The target was a TonB C-terminal domain-containing protein from a Verrucomicrobiota bacterium.

Target sequence: MIWPLIRGIMLRGICISTLITSQPLKAYPVRILGPSNWSSSAVDAHGVRHSGRQYKGENSPWMDDAIKTVKPEYGYTERAHRVGGFGLYRVMLDLKTGAVTKVTLIQSTGVPALDDNAMKALHQWLWKPGRWKEVDVPIAFLPFNR

Starting sequence of the 80-residue minibinder: NDDEDEEKLIDRMLSIVFLVLAAANGEASRDEAEEAARELIESLTPEQREDFRLVMKASRGAFTSAGALAFHERILRLFQ

Predicted complex (target, then binder):
């Protein structure tokens, strides 16, 4: 029943994004930690630092302003050996474009391969321009072998 | 698997890990962080408890001072 409705929406061309959002997602156990913002922070366009701790249970404004995200790879070797970790990465942004200009390691997962994958992914992110010049992004590699 | 209840549980596990880290860094009460961790552990099935233990263990790299590491080890002992 639902498939015919989805096809009708696709034939009109306006609802492609609705069809995409209804597809099953294959999620590796990597979590970007929006609701758990204790380590997250950002520097606004005026140079003022904001702490994620004030957004208990909700995404911070700078995480909501991320308009393109890329999930880090979680390598099979690390997953098979239940190797995980928690990393914190400082993302520098071009205020005019929202493009990532630099990613630096603030807190290592303890596993260089996971840090490399997190930083490679973050270089592909994009923010709304004009609001943030620096964002600290917490990423967790969860060692669930599922 | 896309079980929404599992995603909410993972979010709770991570919230407690970061509360423990904040407490280890003097930014939150250590007694409250320990109590929150214990309460979640006691509510979990054996499989979920093992998942939570692995997540807490994986967070070790975030605890960078000797005092923070000692508190992290104290929290890990709650899973015994």
């Amino acid at each position: 029943m639902i498939w015919p409705l989805i096809r009708g929406i696709m034939l009109r061309g306006i609802c492609i994004s609705t069809l995409i959002t209804s597809q099953p997602l294959k999620a590796y156990p990597v979590r970007i930690l929006g609701p758990s913002n204790w380590s997250s922070s950002a520097v606004d366009a005026h140079g003022v630092r904001h702490s994620g701790r004030q957004y208990k249970g909700e995404n911070s404004p700078w995480m909501d302003d991320a308009i393109k995200t890329v999930k880090p790879e979680y390598g099979y070797t690390e997953r098979a050996h239940r190797v995980g970790g928690f990393g914190l990465y400082r993302v520098m942004l071009d205020l005019k474009t929202g493009a990532v200009t630099k990613v630096t390691l603030i807190q290592s997962t303890g596993v260089p391969a996971l840090d490399d994958n997190a930083m490679k992914a973050l270089h592909q992110w994009l923010w709304k321009p004009g609001r943030w010049k620096e964002v600290d992004v917490p990423i967790a590699f969860l060692p669930f072998n599922r | 698997n896309d079980d929404e209840d599992e995603e909410k549980l993972i979010d709770r596990m991570l919230s407690i890990v970061f509360l423990v880290l904040a407490a280890a860094n003097g930014e939150a009460s250590r007694d409250e962080a320990e109590e929150a961790a214990r309460e979640l552990i006691e509510s979990l099935t054996p499989e979920q408890r093992e998942d939570f233990r692995l997540v807490m263990k994986a967070s070790r790299g975030a605890f960078t001072s000797a005092g923070a590491l000692a508190f992290h080890e104290r929290i890990l002992r709650l899973f015994q």

All structures and outcomes described here were computed, and none has been tested by experiment.

In the first round, Glu7Ala + Asp51Leu was applied to the starting binder and was predicted to disfavor binding. Glu7, in helix 1, had formed a salt bridge with the target's Arg31, which alanine only grazed. Asp51, in helix 3, had paired with the target's Arg146 and rested against its Phe144, whereas leucine held no lasting contact. The pose also shifted. Losing charge pairing with the arginines was a plausible cause, although the two mutations could not be separated. The starting binder remained the working design.

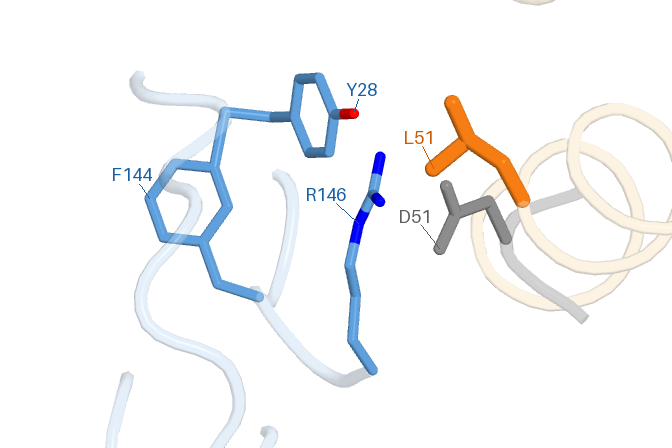
Asp51Leu near the target's Tyr28, Phe144 and Arg146, with the old side chain in gray, the new one in orange and target residues in blue. Here and below, any dashes link polar atoms that lie close in one sampled model; the discussion ignores those that don't recur across predictions.

Round 2 introduced Ala58His + Ala62Pro, and predicted affinity fell relative to the working design. In helix 3, Ala58 had fitted against the target's Gly84, Phe86 and Pro143. Histidine added hydrogen bonds to the target backbone at Arg82 and Gly84 but lost Phe86, and the binder moved. Pro62, like the alanine before it, only skimmed the target near Gln107. Either bulk at a close-fitting site or a proline in the helix may have outweighed the new bonds.

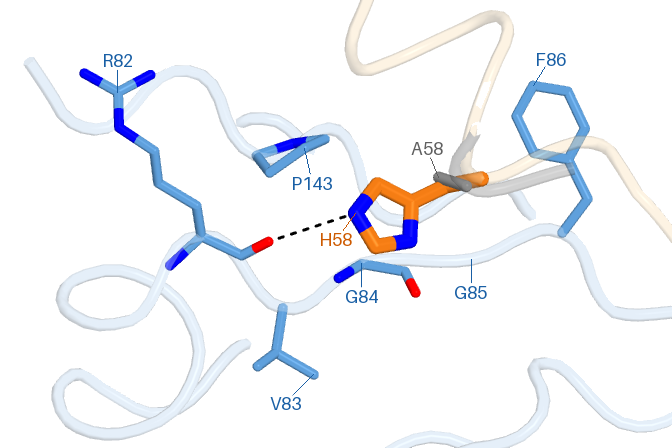
Ala58His beside the target's Arg82, Gly84, Phe86 and Pro143.

Asp11Trp + Phe18Leu, in round 3, was computed to be highly detrimental to binding. Both positions lay in helix 1, where Asp11 had paired with the target's Arg31 and Phe18 had lain against its Leu33 and Phe86. The variant could not be placed reliably on the target, so its contacts were unknown. Exchanging a charge partner for a bulky ring while shrinking a hydrophobic contact may have disturbed this helix's fit.

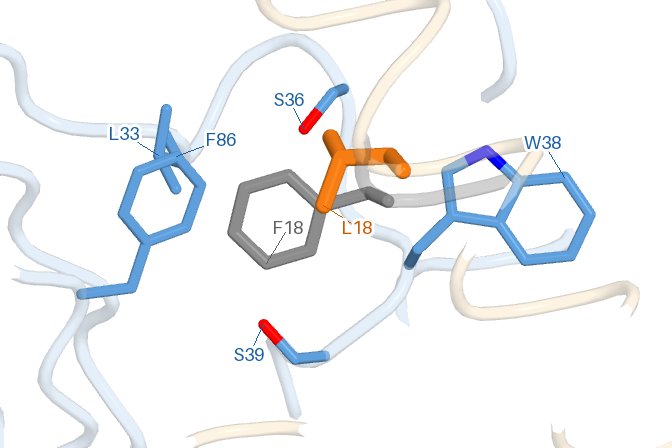
Phe18Leu with the target's Leu33, Trp38 and Phe86.

In round 4, Leu14Trp + Leu21Thr greatly weakened the modelled association, and again no dependable binding arrangement emerged. Leu14 of helix 1 had nestled among the target's Arg31, Leu33 and Leu142, while Leu21 had made no persistent contact. Tryptophan was perhaps too large for that site, though threonine, which suits helices less well than leucine, could also have contributed.

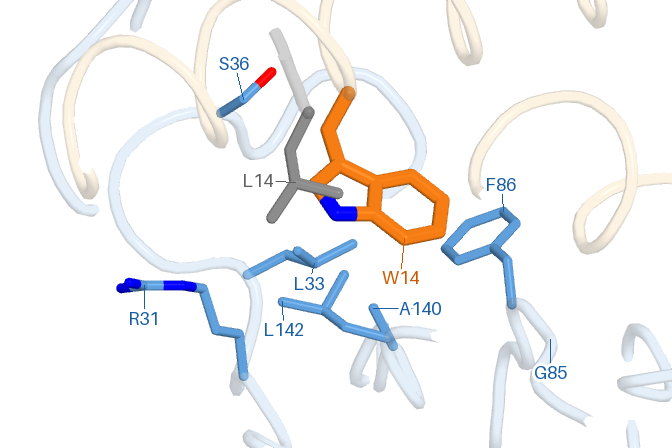
Leu14Trp among the target's Arg31, Leu33, Phe86 and Leu142.

Round 5 set Phe18Val against the working design, and predicted binding was roughly a tie. The smaller valine gave up the target's Leu33 and Phe86 and touched its Asn37 instead. The pose shifted, bringing the binder's Leu21 against the target's Trp38, which may have compensated for the missing ring. The working design kept Phe18.

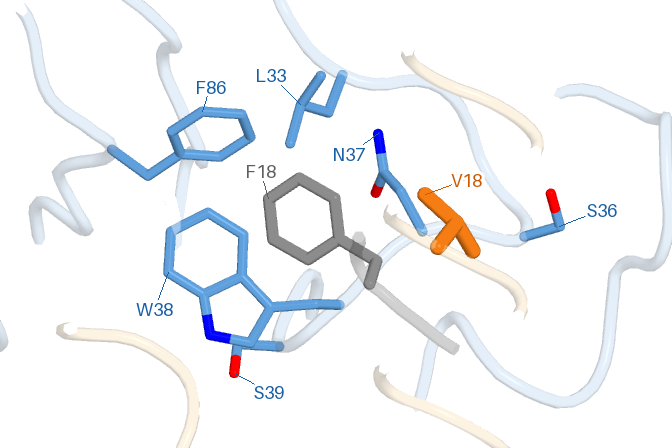
Phe18Val near the target's Leu33, Asn37, Trp38 and Phe86.

Glu6Lys + Leu14Asn + Glu27Phe, in round 6, was expected to be very harmful to binding. Glu6 in helix 1 and Glu27 in the following loop had formed salt bridges with the target's Arg146 and Arg53, respectively. The mutations reversed one charge, removed the other and made the hydrophobic position 14 polar. Any of these could have mattered, and the complex was too uncertain to distinguish them.

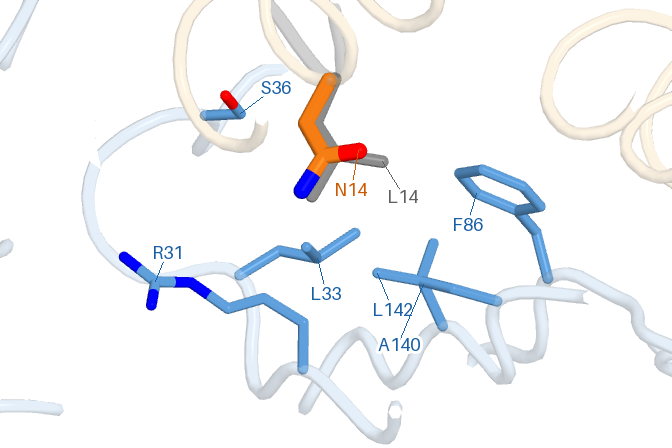
Leu14Asn, laid onto the earlier design's pose, near the target's Arg31, Leu33 and Leu142.

Applied in round 7, Glu32Ala + Glu73Asn favored binding in the prediction. These positions, in helices 2 and 4, had no sustained contact with the target before or after mutation, so the contacts did not explain the gain. Both mutations were carried into the working design.

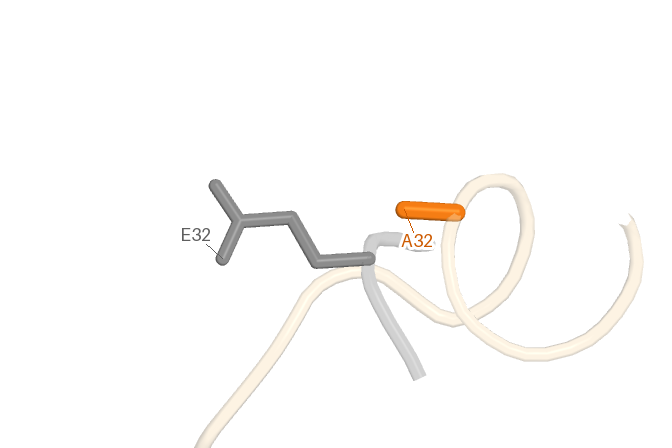
Glu32Ala, with no target residue close enough to be drawn.

With Ser29Asp + Arg30Gln + Ala62Leu in round 8, computed affinity rose sharply. Loop position 29 and helix 2 position 30 stayed clear of the target. Ala62 had by then come to rest on the target's Trp38, and the longer leucine reached both Trp38 and Phe86, while the binder's Val17 and Ala58 lost touch with Phe86. A hydrophobic side chain spanning these aromatic rings was the most evident explanation, although Ala62Leu was not tested alone. All three mutations were adopted.

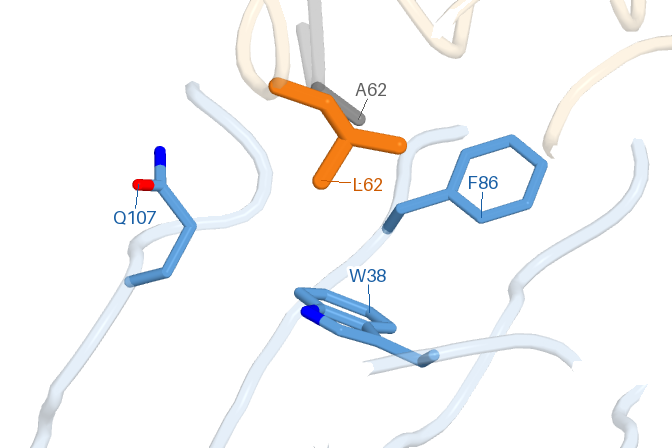
Ala62Leu beside the target's Trp38, Phe86 and Gln107.

Met13Leu + Phe18Tyr, in round 9, was predicted to be detrimental. Leucine preserved the contact that Met13 of helix 1 had made with the target's Phe144. Phe18, however, now lay against the target's Leu33, Asn37, Trp38 and Phe86, and tyrosine retained only Asn37. Its hydroxyl may have fitted poorly in this largely nonpolar site. The binder's Asp51 gained a salt bridge to the target's Arg82 and Ala58 regained Phe86, but these were apparently not enough, and the working design stood.

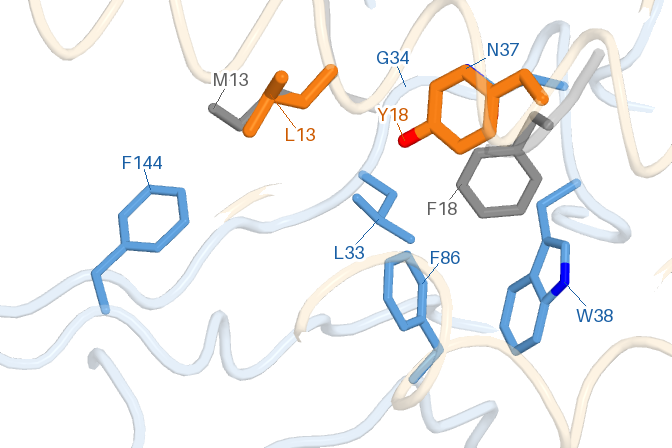
Phe18Tyr and Met13Leu with the target's Leu33, Asn37, Trp38, Phe86 and Phe144.

In round 10, Phe18Val + Glu47Asp weakened the modelled association. Valine merely brushed the target's Ser36 and Asn37. In helix 3, the shorter Asp47 lost the salt bridge that Glu47 had made with the target's Arg146. The binder's Val17 and Ala58 returned to the target's Phe86, though Ala58 left Gly84. Since Phe18Val had been neutral earlier, the cost could have come from the lost bridge or from a greater reliance on Phe18 in the newer design.

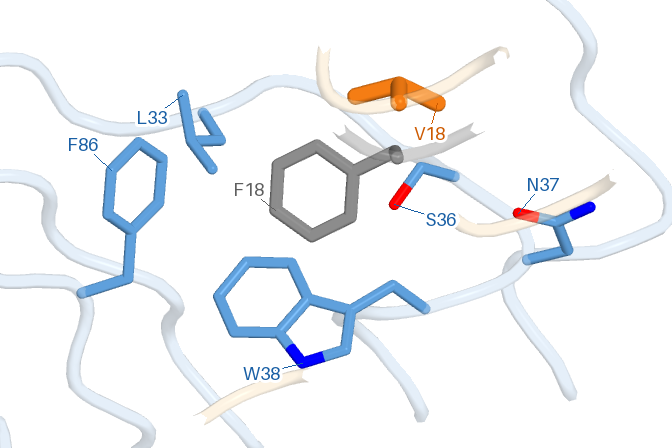
Phe18Val with the target's Leu33, Ser36, Asn37, Trp38 and Phe86.

Round 11 compared Glu27Met + Glu50Asp + Ala58Pro with the working design, which held a large advantage in predicted binding. No trustworthy pose was obtained for the variant. Methionine could not reproduce the salt bridge from Glu27 to the target's Arg53, and proline may have distorted helix 3 where Ala58 had met the target's Gly84 and Pro143. Glu50, in the same helix, had made no stable contact.

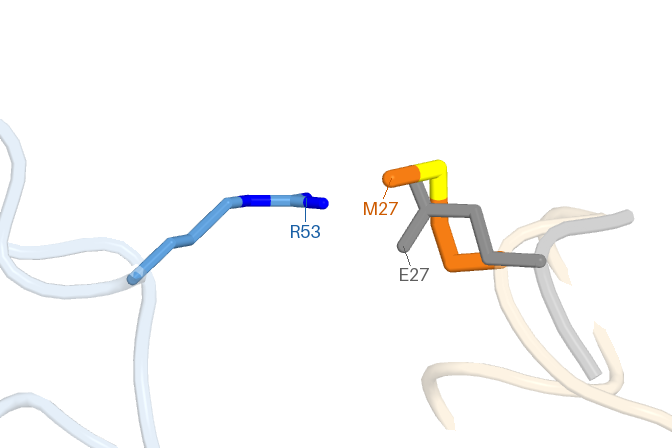
Glu27Met, laid onto the earlier design's pose, near the target's Arg53.

Glu7Leu + Glu50Met, in round 12, was expected to impair binding severely. Leucine hardly reached the target's Arg31, with which Glu7 had formed a salt bridge, and position 50 stayed disengaged. As in round 1, the loss of this bridge was a likely contributor, although removing negative charge at position 50 might also have mattered near such an arginine-rich surface.

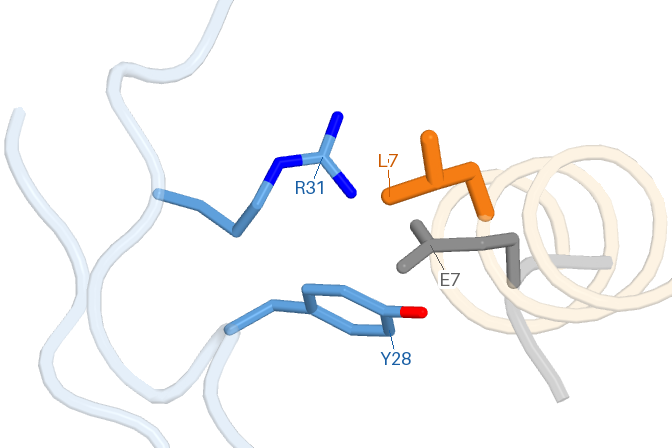
Glu7Leu beside the target's Tyr28 and Arg31.

Applied alone in round 13, Leu54Ala was computed to favor binding. Leu54 of helix 3 had pressed against the target's Arg82 and Pro143, and alanine kept only Arg82. However, the binder's Asp51 gained a salt bridge with that arginine, and Glu6 settled against the target's Ala27. The smaller side chain probably left room for Arg82 to approach the aspartate. Ala54 joined the working design.

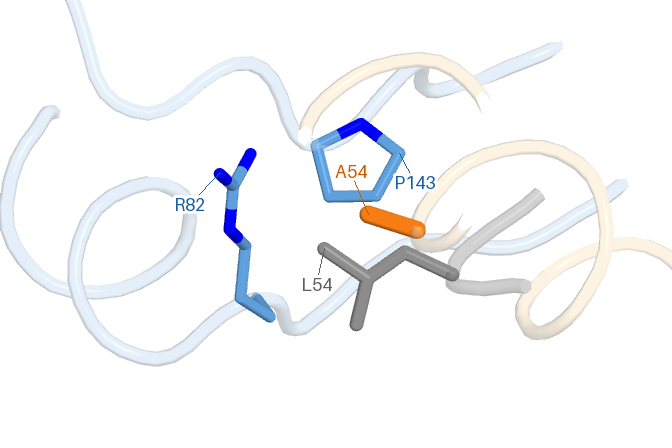
Leu54Ala next to the target's Arg82 and Pro143.

Round 14 tested Asp3Ser, and predicted affinity was neither appreciably raised nor lowered. Asp3, near the start of helix 1, had made no regular contact, whereas serine formed a hydrogen bond to the backbone of the target's Lys26. At the edge of the interface, such a bond may have offered little over hydrogen bonding to water. The mutation was not retained.

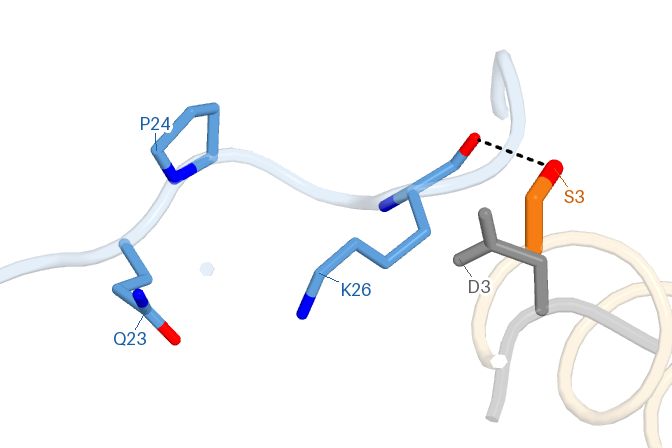
Asp3Ser near the target's Gln23, Pro24 and Lys26.

In round 15, Glu7Ile + Glu50Ala + Leu62Gln was detrimental to modelled binding. Isoleucine lost the bridge to the target's Arg31 and only grazed its Leu25, while position 50 stayed at the fringe of the target's Arg82. Gln62 kept the target's Phe86 and hydrogen-bonded to its Gln107, but lost Trp38. Elsewhere, the binder's Ala58 recovered Phe86 and Glu6 left the target's Ala27. The new hydrogen bond seemingly could not repay the lost charge pairing and hydrophobic contact.

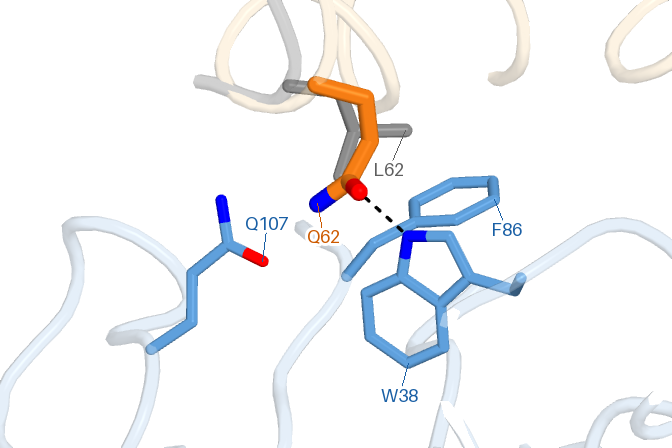
Leu62Gln with the target's Trp38, Phe86 and Gln107.

Asp31Glu + Ala54Leu + Leu62Ala, in round 16, greatly weakened the predicted association. Binder position 31, in helix 2, remained away from the target. Leu54 touched the target's Arg82 as alanine had, but Ala62 kept only Trp38 and lost Phe86, and the binder's Leu14 parted from the target's Arg31. Two of these mutations reversed earlier adopted ones, so the result was consistent with a preference for a small residue at 54 and a larger one at 62.

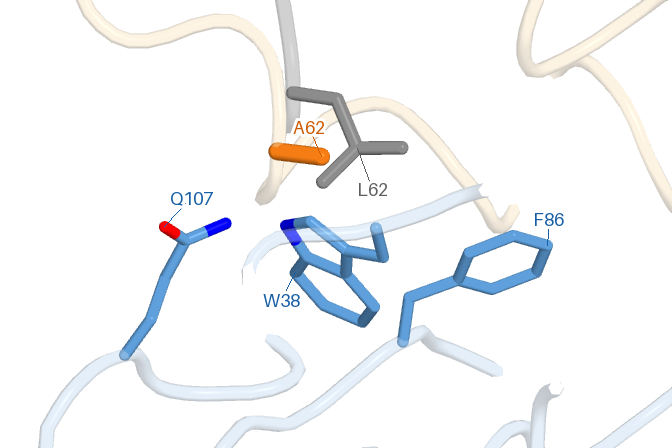
Leu62Ala beside the target's Trp38, Phe86 and Gln107.

Round 17 matched Asp51Met against the working design, and computed binding favored the working design by a wide margin. Methionine still lay against the target's Phe144 but could not form the salt bridges to its Arg82 and Arg146. The binder's Met13 also lost Phe144, and Ala54 lost Arg82. This single mutation, in agreement with Asp51Leu in round 1, suggested that hydrophobic contact could not replace the carboxylate here.

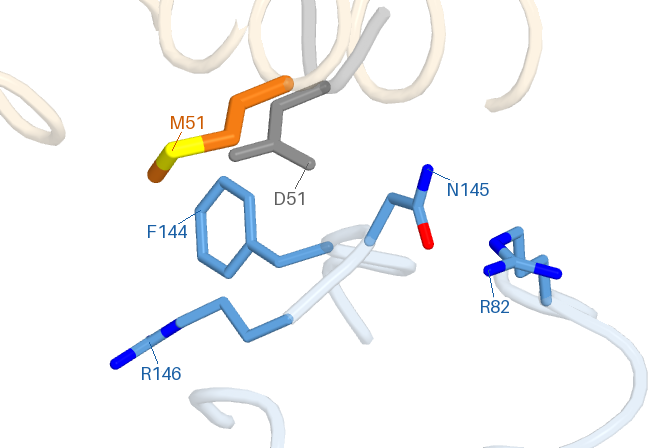
Asp51Met among the target's Arg82, Phe144, Asn145 and Arg146.

Leu62Met, in round 18, was expected to be about neutral for binding. Methionine covered the target's Trp38 and Phe86 as leucine had, suggesting that either medium-sized hydrophobic side chain suited the site. Leu62 was kept.

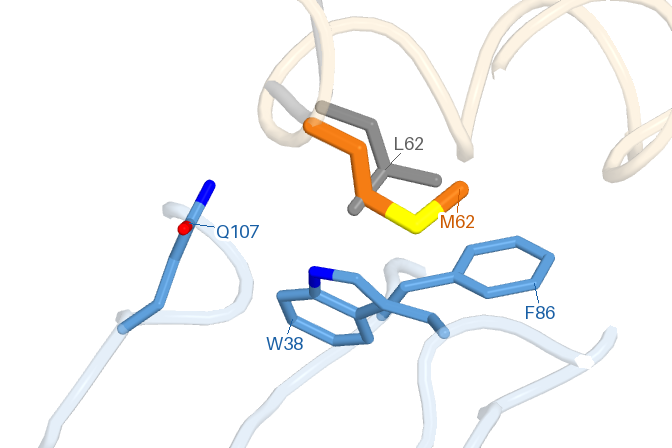
Leu62Met with the target's Trp38, Phe86 and Gln107.

The best design overall was the one reached in round 13, carrying Ser29Asp + Arg30Gln + Glu32Ala + Leu54Ala + Ala62Leu + Glu73Asn. It was predicted to bind far better than the starting binder, and its interface was modelled with confidence.

Final sequence: NDDEDEEKLIDRMLSIVFLVLAAANGEADQDAAEEAARELIESLTPEQREDFRAVMKASRGLFTSAGALAFHNRILRLFQ

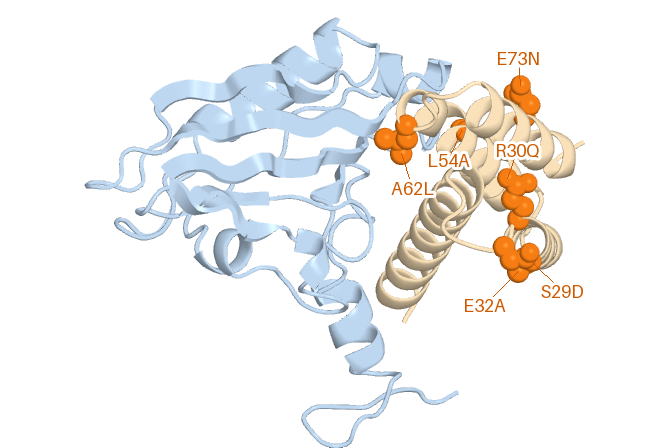
The whole final complex, with the target in pale blue, the binder in pale orange and the side chains that differ from the start as orange spheres.

Taken together, the predictions favored a binder whose helices 1 and 3 offered acidic side chains to the target's arginines and nonpolar ones to its hydrophobic surface. The clearest requirement was Asp51, paired with the target's Arg82 and Arg146. Glu7 paired with the target's Arg31 and Glu6 with its Arg146, and every variant lacking either fared worse, though always alongside other mutations.

Among the nonpolar positions, the predictions favored leucine or methionine at 62, spanning the target's Trp38 and Phe86. Leu14 and Phe18 covered the target's Leu33 and Phe86, although valine at 18 was tolerated in the starting design. The binder's Ile10, Met13 and Val55 gathered around the target's Phe144, and Ser59 rested on its Phe86. Alanine was preferred to leucine at 54, beside the target's Arg82, and also suited position 58, against its Gly84 and Pro143.

The predictions argued against replacing the interface acids with hydrophobic residues and, less directly, against tryptophan or asparagine at 14, tyrosine at 18, histidine at 58 and proline within helix 3. They also gave no support to trading a salt bridge or a snug hydrophobic contact for a new hydrogen bond.